# Side-chain swaps in a nanobody designed against an acyl carrier protein

The target, an acyl carrier protein from Cytophagales: MDTKSRVTDILASFGINASQLSGDAHFTRDLGLDSLDTVDLIMQLEQTFGIRIPDEDYPKLTTFQGVLDYLAQEHHAEVAA

The starting nanobody: DVQLVESGGGLVQPGGSLRLSCAASGFTFGIGTMGWFRQAPGKEREFIGAIHWRSGSTFYAVSVKGRFTISRDNSKNTLYLQMNSLRPEDTAVYYCAAIESDPDNYFVMRFYWGQGTLVTVSS

The two are predicted to dock like this:
């Protein structure tokens, strides 16, 4: 399952269907996630993709495209190999 | 100043139960969420679950769903983690966390952590 499909499945758990996911749709302002939902989203991304997201990077994750862009860059865990 | 103190860790047999507590004090801003994390030796920190402090709404990691329950007691400012059907892979240091979100941007968060309490699941 590709990255986009995996993120879409996570967002479906918040009641967000694929038709709502334009690349610039804002999770809180446009899609209605509250403060608990944003914590939930961040933790599910970490667990699903096996990554750690530093607190300072959370604001990069406010849109669907922002999440996809971040995850595309998140191969730094392989730096030593 | 925010302080979180976990307790209740210990040695328990597989299939057993254990209840962790986290005493919270010193909050100066609207705390929205508290949660539990764990870290096994040689592994990354793992999210367990969280609770919205005012509403009592919870969510859980898939790995613990159905086995662990998060609750809180507002009168005691205490967060709880009830762990049932424990397995050796649940062995970890368990951390309580408080999460403050900026009301103008929920993706700006500040985490406060406890010292951790060790849970060992072994026969």
């Amino acid at each position: 399952m590709d990255t986009k499909s995996r993120v879409t499945d996570i967002l479906a758990s918040f009641g967000i269907n694929a038709s709502q996911l334009s690349g610039d749709a804002h999770f809180t302002r446009d899609l209605g996630l509250d403060s608990l939902d944003t914590v939930d989203l961040i933790m599910q991304l970490e667990q699903t993709f096996g990554i750690r997201i530093p607190d300072e990077d959370y604001p990069k994750l406010t849109t669907f495209q922002g999440v996809l862009d971040y995850l595309a860059q998140e191969h730094h865990a392989e730096v030593a190999a | 100043d925010v302080q979180l103190v976990e307790s209740g860790g210990g040695l328990v047999q597989p299939g057993g139960s254990l209840r962790l507590s986290c005493a919270a004090s010193g909050f100066t801003f609207g705390i929205g969420t508290m949660g539990w994390f764990r870290q096994a030796p040689g592994k990354e920190r793992e999210f367990i679950g969280a609770i919205h402090w005012r509403s009592g709404s919870t969510f859980y990691a898939v790995s613990v769903k159905g086995r662990f329950t998060i609750s809180r007691d507002n009168s005691k400012n205490t967060l709880y983690l009830q762990m049932n059907s424990l397995r050796p892979e649940d062995t970890a240091v368990y951390y309580c966390a408080a999460i403050e979100s900026d009301p103008d941007n929920y993706f700006v968060m500040r985490f406060y952590w406890g010292q951790g309490t060790l849970v060992t699941v072994s026969s």

Residues are numbered sequentially along each chain, without an antibody numbering scheme. All structures and changes in binding were computed from predicted interfaces, and none was measured.

The site centred on the target helix running from Ser35 to Met43. From the nanobody's second binding loop, CDR2, His52 lay against target Leu36, and Phe59 against target Leu36, Val39 and Asp40. Framework residues Phe37 and Phe47 met target Met43. CDR3 contributed Ile99, Tyr106, Phe107, Met109 and Phe111, which together covered part of the helix and the neighbouring target surface around Thr28 and Tyr58.

Each variant carried one swap in the nanobody and was compared with the incumbent, the best design up to that point.

## Phe111Tyr

Phe111Tyr, in CDR3, made the modelled interaction much weaker. Phenylalanine had rested against target Asp55 and Tyr58, whereas the tyrosine variant could not be placed reliably on the target. The only chemical addition was a hydroxyl, which suggests that this spot was a poor home for a polar group on the ring. The starting design remained the incumbent.

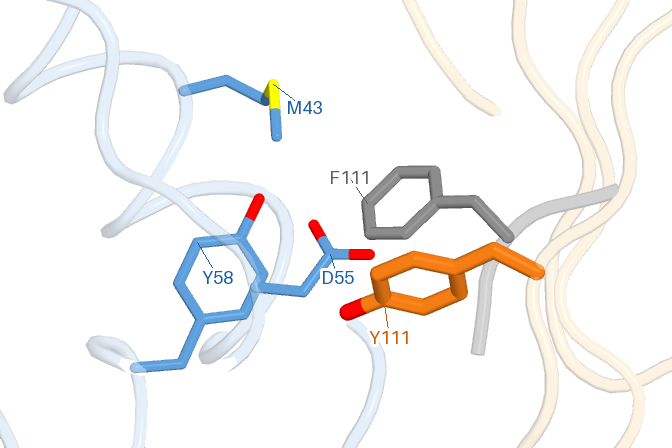
Phe111Tyr overlaid on the earlier pose, with the old side chain in gray, the new one in orange, and target Met43, Asp55 and Tyr58 in blue. Here and below, any dashes link polar atoms that lie close in one sampled model; the text follows the consensus of the predictions, so the two can differ.

## Phe107Pro

The CDR3 swap Phe107Pro ranked far worse and was dropped. The original ring had nestled among target Phe27, Thr28, Thr38, Leu41, Ile42, Tyr58, Leu61 and Thr62, a largely hydrophobic patch. With proline, no dependable complex emerged. Proline has much less reach and also restricts the backbone, so lost packing and an altered loop shape could both have contributed.

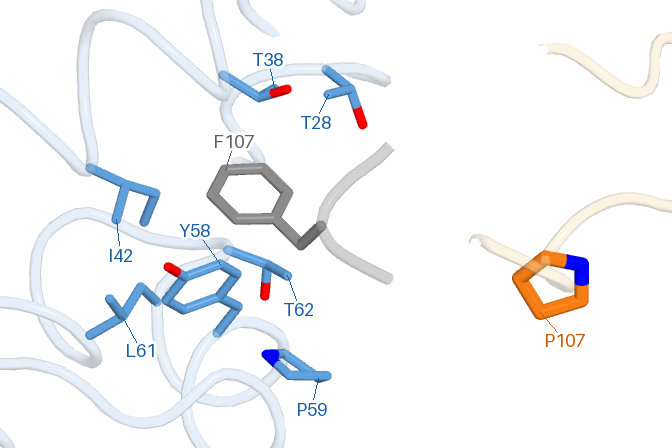
Phe107Pro overlaid on the earlier pose, among target residues including Thr28, Thr38, Ile42, Tyr58 and Leu61.

## Tyr106Ser

Tyr106Ser, next door in CDR3, gave a much poorer predicted binder. Tyrosine had covered target Thr28, Asp34, Ser35 and Thr38, with a backbone hydrogen bond to Thr38. The serine variant had no convincing placement and was set aside. A backbone bond can in principle survive a change of side chain, but the broad ring may have been what held this stretch of loop in position.

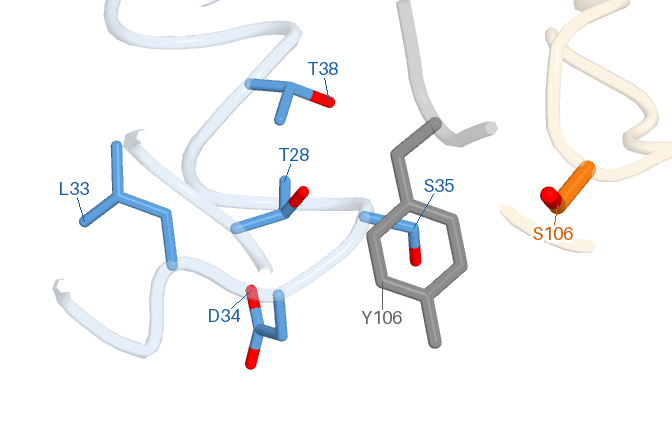
Tyr106Ser overlaid on the earlier pose, beside target Thr28, Leu33, Asp34, Ser35 and Thr38.

## Gly32Asp

With Gly32Asp in CDR1, the modelled interaction got stronger. Glycine had made no consistent contact, while aspartate formed a hydrogen bond to target Ser35. A carboxylate is a good acceptor for a serine hydroxyl, but replacing glycine also limits a loop's flexibility, so the gain need not have come from that bond. This variant became the incumbent.

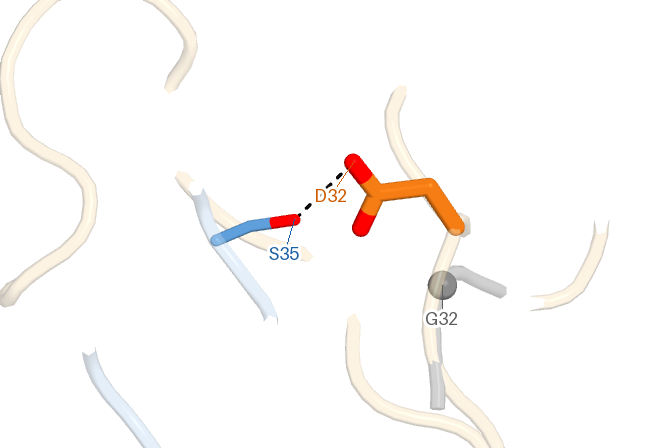
Gly32Asp beside target Ser35.

## Thr33Ser

Thr33Ser, also in CDR1, was far inferior by the score and was not kept. Threonine had only grazed target Ser35, Leu36 and Val39, yet with serine the binding geometry became uncertain. Such light contacts do not explain so large a loss. Serine keeps the hydroxyl but lacks the methyl branch, which may have filled a small space or supported the loop's shape.

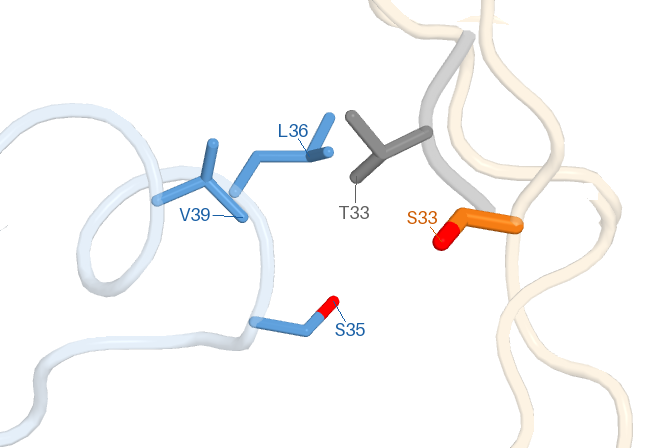
Thr33Ser with target Ser35, Leu36 and Val39.

## Ser101Gly

The Ser101Gly variant, altered in CDR3, ranked far below the incumbent. Serine had merely brushed target Ser35, and the glycine version yielded no trustworthy arrangement of the two proteins. Again, direct contact offered little explanation. One possibility is that glycine loosened the loop that presented nanobody Tyr106 and Phe107. Serine was retained.

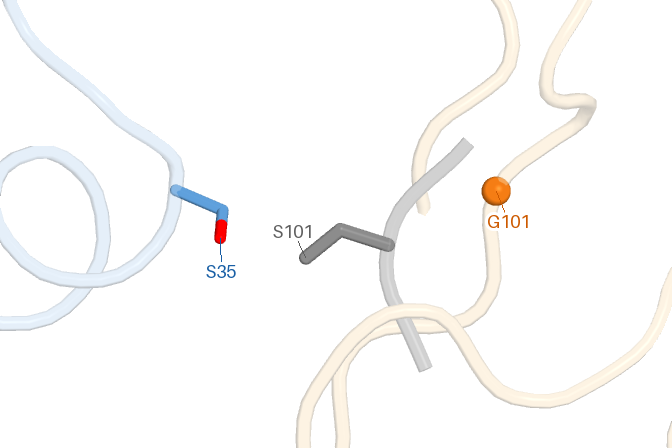
Ser101Gly near target Ser35.

## Asp32Tyr

Asp32Tyr left predicted binding about the same. The hydrogen bond from CDR1 to target Ser35 disappeared, and tyrosine found no lasting contact in its place. This argued against that bond being the sole source of the earlier gain. Since two very different residues did equally well, simply having something other than glycine may have mattered more. The incumbent kept Asp32.

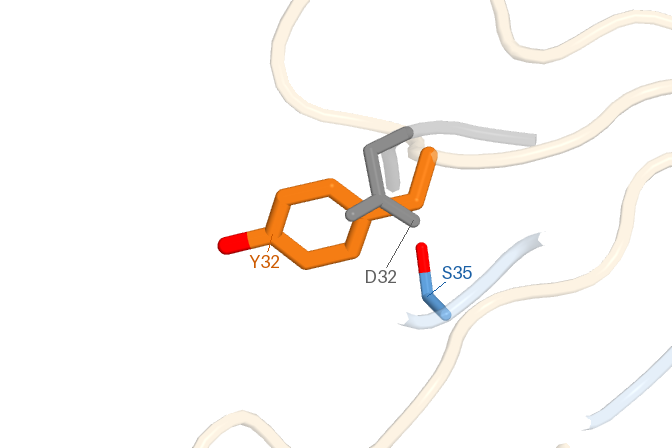
Asp32Tyr alongside target Ser35.

## Ile99Tyr

Ile99Tyr, near the start of CDR3, weakened the modelled interaction sharply. Isoleucine had made a hydrophobic contact with target Val39, and the tyrosine variant could not be positioned with confidence. A plausible cause was the hydroxyl at the tip of the long, rigid side chain, which might have lacked either room or a hydrogen-bond partner. The swap was discarded.

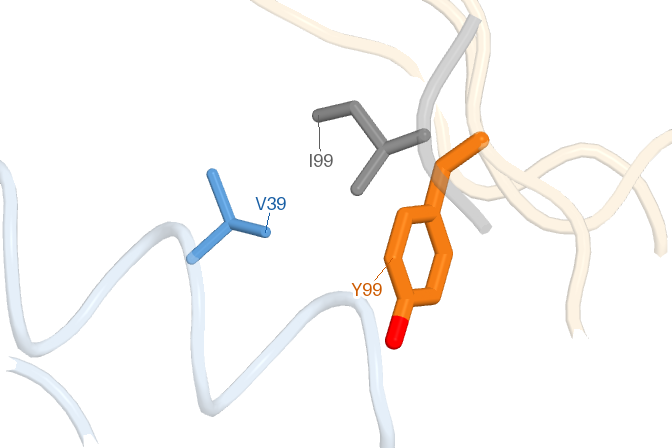
Ile99Tyr overlaid on the earlier pose, next to target Val39.

## Ser57Arg

Ser57Arg, in CDR2, produced a better predicted binder. Serine had scarcely reached target Leu36. Arginine lay against that leucine and formed salt bridges with target Asp34 and Asp37. Its chemistry appeared well matched to this mixed surface, with a hydrocarbon stem for the leucine and a positive tip for the acids. Arg57 joined Asp32 in the incumbent.

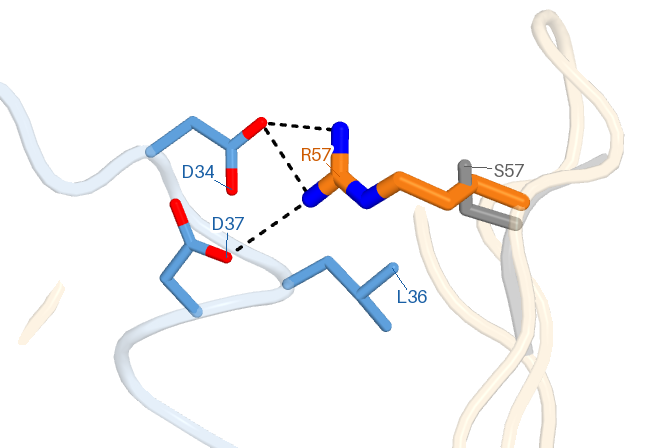
Ser57Arg with target Asp34, Leu36 and Asp37.

## Thr33Val

The CDR1 swap Thr33Val ranked about level with the incumbent. Threonine had been in marginal contact with target Ser35 and Leu36, while valine sat more firmly against both and against Val39. Elsewhere, nanobody Glu44 gained a salt bridge to target Arg52, but the added contacts brought no net benefit.

Valine shares threonine's branched shape and lacks its hydroxyl. Taken with the serine result, this suggested that shape mattered more here than hydrogen bonding. Thr33 stayed.

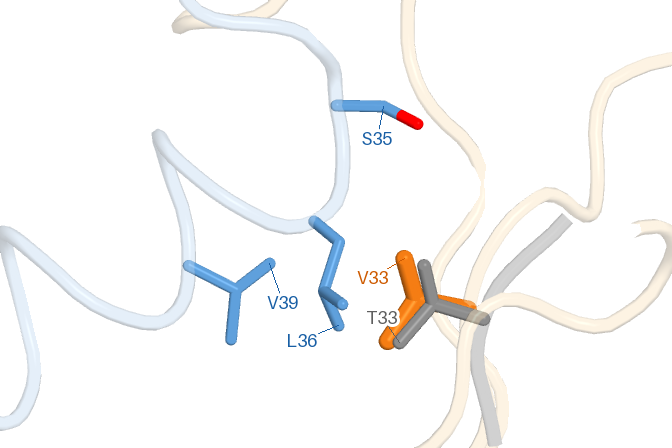
Thr33Val beside target Ser35, Leu36 and Val39.

## Arg57His

Arg57His made the modelled interaction weaker. Histidine preserved the CDR2 contact with target Leu36 but lost the salt bridges to target Asp34 and Asp37. A bridge between nanobody Glu44 and target Arg52 appeared without making up the difference. Histidine is shorter than arginine and mostly uncharged at neutral pH, so reach and charge were probably the source of arginine's advantage. Arg57 was kept.

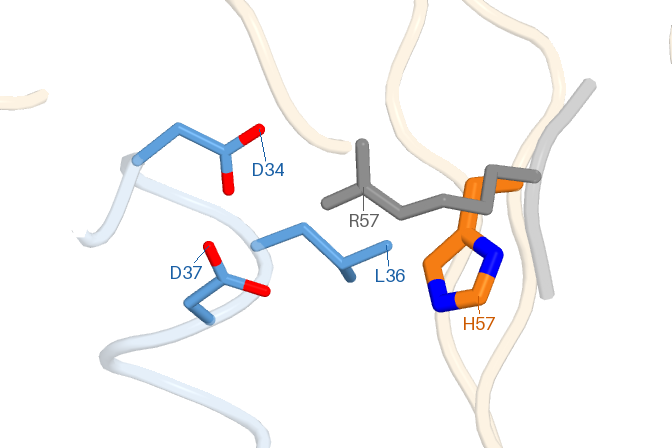
Arg57His near target Asp34, Leu36 and Asp37.

## Phe59Lys

Phe59Lys, in CDR2, was superior by the score. The ring had touched target Leu36, Val39 and Asp40. Lysine gave up Val39, stayed against Leu36 and Asp40, and added salt bridges to target Asp37 and Asp40. Those acids lie about a helical turn apart, and pairing with them apparently outweighed the lost aromatic packing. The new incumbent carried Asp32, Arg57 and Lys59.

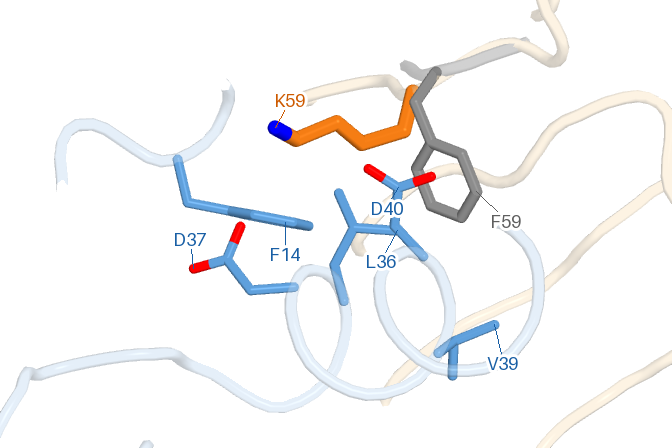
Phe59Lys with target Phe14, Leu36, Asp37, Val39 and Asp40.

## Ala50Lys

Ala50Lys, at the start of CDR2, ranked far worse and was rejected. Alanine had just skimmed target Leu36, and with lysine there was no reliable binding arrangement to inspect. A long, charged side chain may not have fitted where a methyl group had sat. Positive charge seemed useful only at positions from which it could comfortably reach the target's acids.

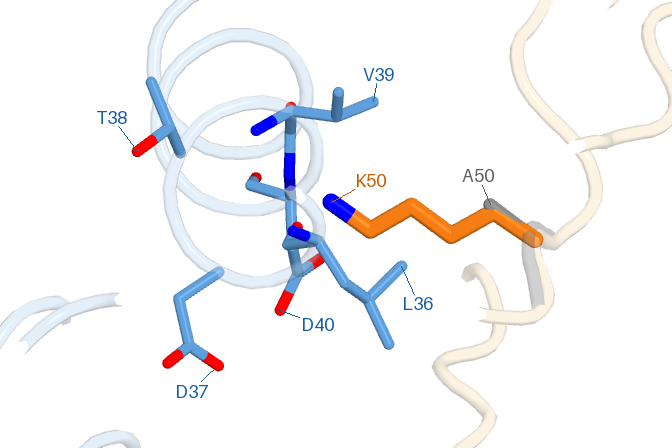
Ala50Lys overlaid on the earlier pose, beside target Leu36 through Asp40.

## Thr33His

Thr33His gave a much poorer predicted binder. Histidine itself hydrogen-bonded to target Ser35 and pressed against Ser35 and Leu36, which threonine had only grazed along with Val39. However, nanobody Asp32 lost its packing against target Ser35, and nanobody His52 and Arg57 lost theirs against target Leu36. The larger ring in CDR1 probably displaced its neighbours, showing how a new local bond can accompany a poorer interface overall. The incumbent was unchanged.

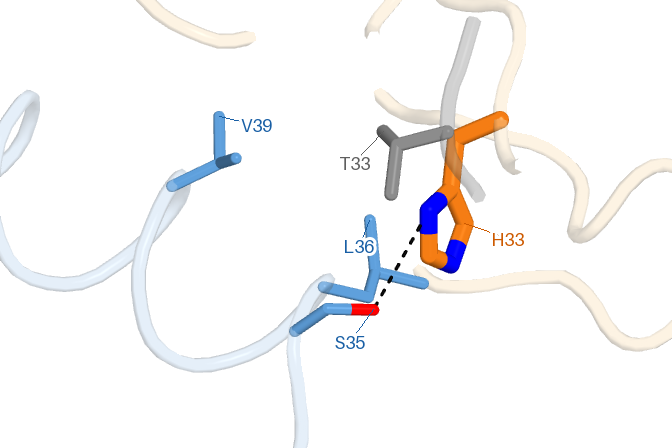
Thr33His with target Ser35, Leu36 and Val39.

## Phe111His

The CDR3 variant Phe111His ranked worse and was not carried forward. In the incumbent, phenylalanine lay against target Met43, Asp55 and Tyr58. Histidine exchanged that packing for a hydrogen bond to Asp55. The setback was milder than with tyrosine, but both results pointed to a preference for a nonpolar ring.

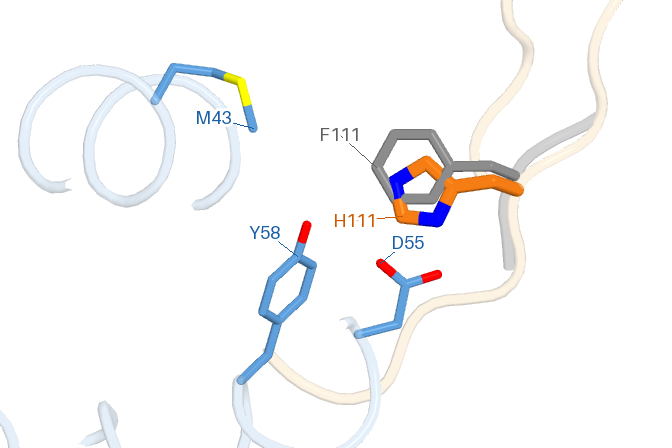
Phe111His among target Met43, Asp55 and Tyr58.

## Ile99Phe

Ile99Phe made no appreciable difference to predicted binding, so isoleucine stayed in CDR3. Both side chains rested on target Val39. In the variant, nanobody Thr33 gained hydrogen bonds to target Ser35 and the backbone of Leu36, as well as packing against Leu36, while nanobody Phe107 lost touch with target Thr28. These shifts may have offset one another. Because a ring was tolerated, the hydroxyl became the likelier problem in Ile99Tyr, although that swap had been made in an earlier incumbent.

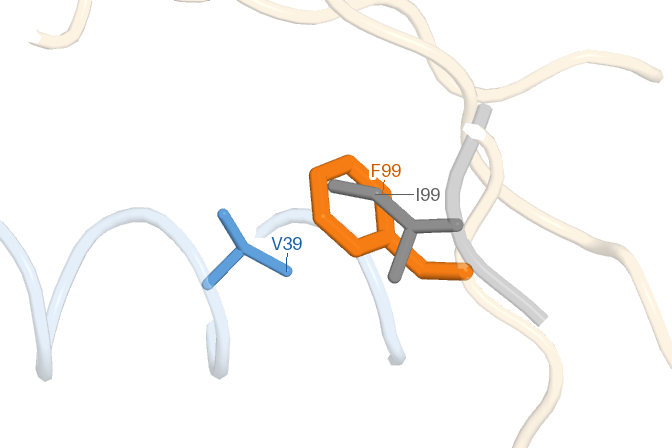
Ile99Phe next to target Val39.

## Thr33Val

Thr33Val, this time in the design containing Lys59, again ranked about the same as the incumbent. Threonine's faint contacts with target Ser35, Leu36 and Val39 gave way to closer packing against Ser35 and Leu36. The repeat supported the idea that either small, branched residue suited this CDR1 position. Threonine was retained.

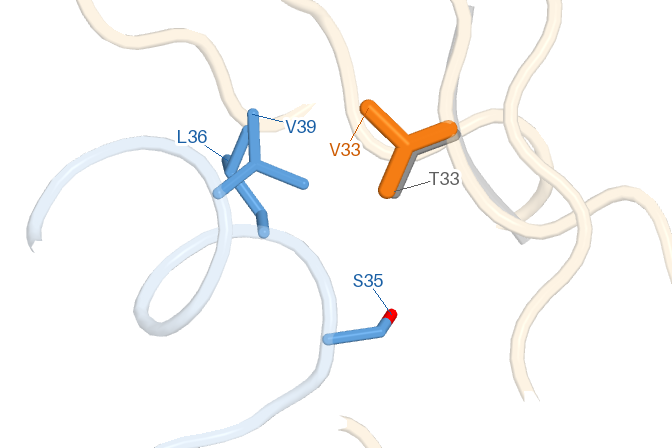
Thr33Val near target Ser35, Leu36 and Val39.

## The resulting design and the target's preferences

The best design combined Gly32Asp + Ser57Arg + Phe59Lys and was a far better predicted binder than the start.

Its sequence: DVQLVESGGGLVQPGGSLRLSCAASGFTFGIDTMGWFRQAPGKEREFIGAIHWRSGRTKYAVSVKGRFTISRDNSKNTLYLQMNSLRPEDTAVYYCAAIESDPDNYFVMRFYWGQGTLVTVSS

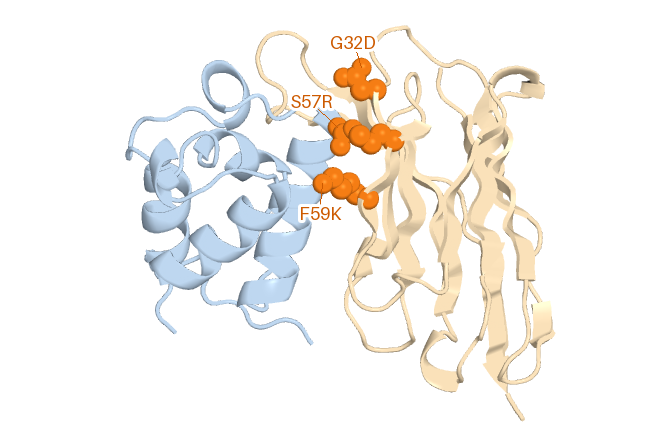
The whole final complex, with the target in pale blue, the nanobody in pale orange, and the side chains from Gly32Asp + Ser57Arg + Phe59Lys as orange spheres.

The predictions favored an aromatic core in CDR3. Nanobody Phe107 occupied the hydrophobic patch around target Ile42, Tyr58 and Leu61, nanobody Tyr106 covered target Thr28 and the start of the central helix, and nanobody Phe111 offered a nonpolar ring to target Met43, Asp55 and Tyr58. Position 99 accepted isoleucine or phenylalanine against target Val39. Nanobody Phe37, Phe47, His52 and Met109 also lined the interface but were never varied.

Beside that core, the predictions favored long, positive side chains in CDR2, with Arg57 and Lys59 lying against target Leu36 and between them reaching target Asp34, Asp37 and Asp40. In CDR1, aspartate at position 32 did better than glycine, and tyrosine served about as well as aspartate. Position 33 called for a small, branched residue, either threonine or valine.

The nanobody changes to avoid, by these predictions, were removing the rings at 106 or 107, placing a polar ring at 111 or tyrosine at 99, and giving up the charge at 57. Positions with only faint target contact also needed care, since serine or histidine at 33, lysine at 50 and glycine at 101 each greatly weakened the modelled interaction.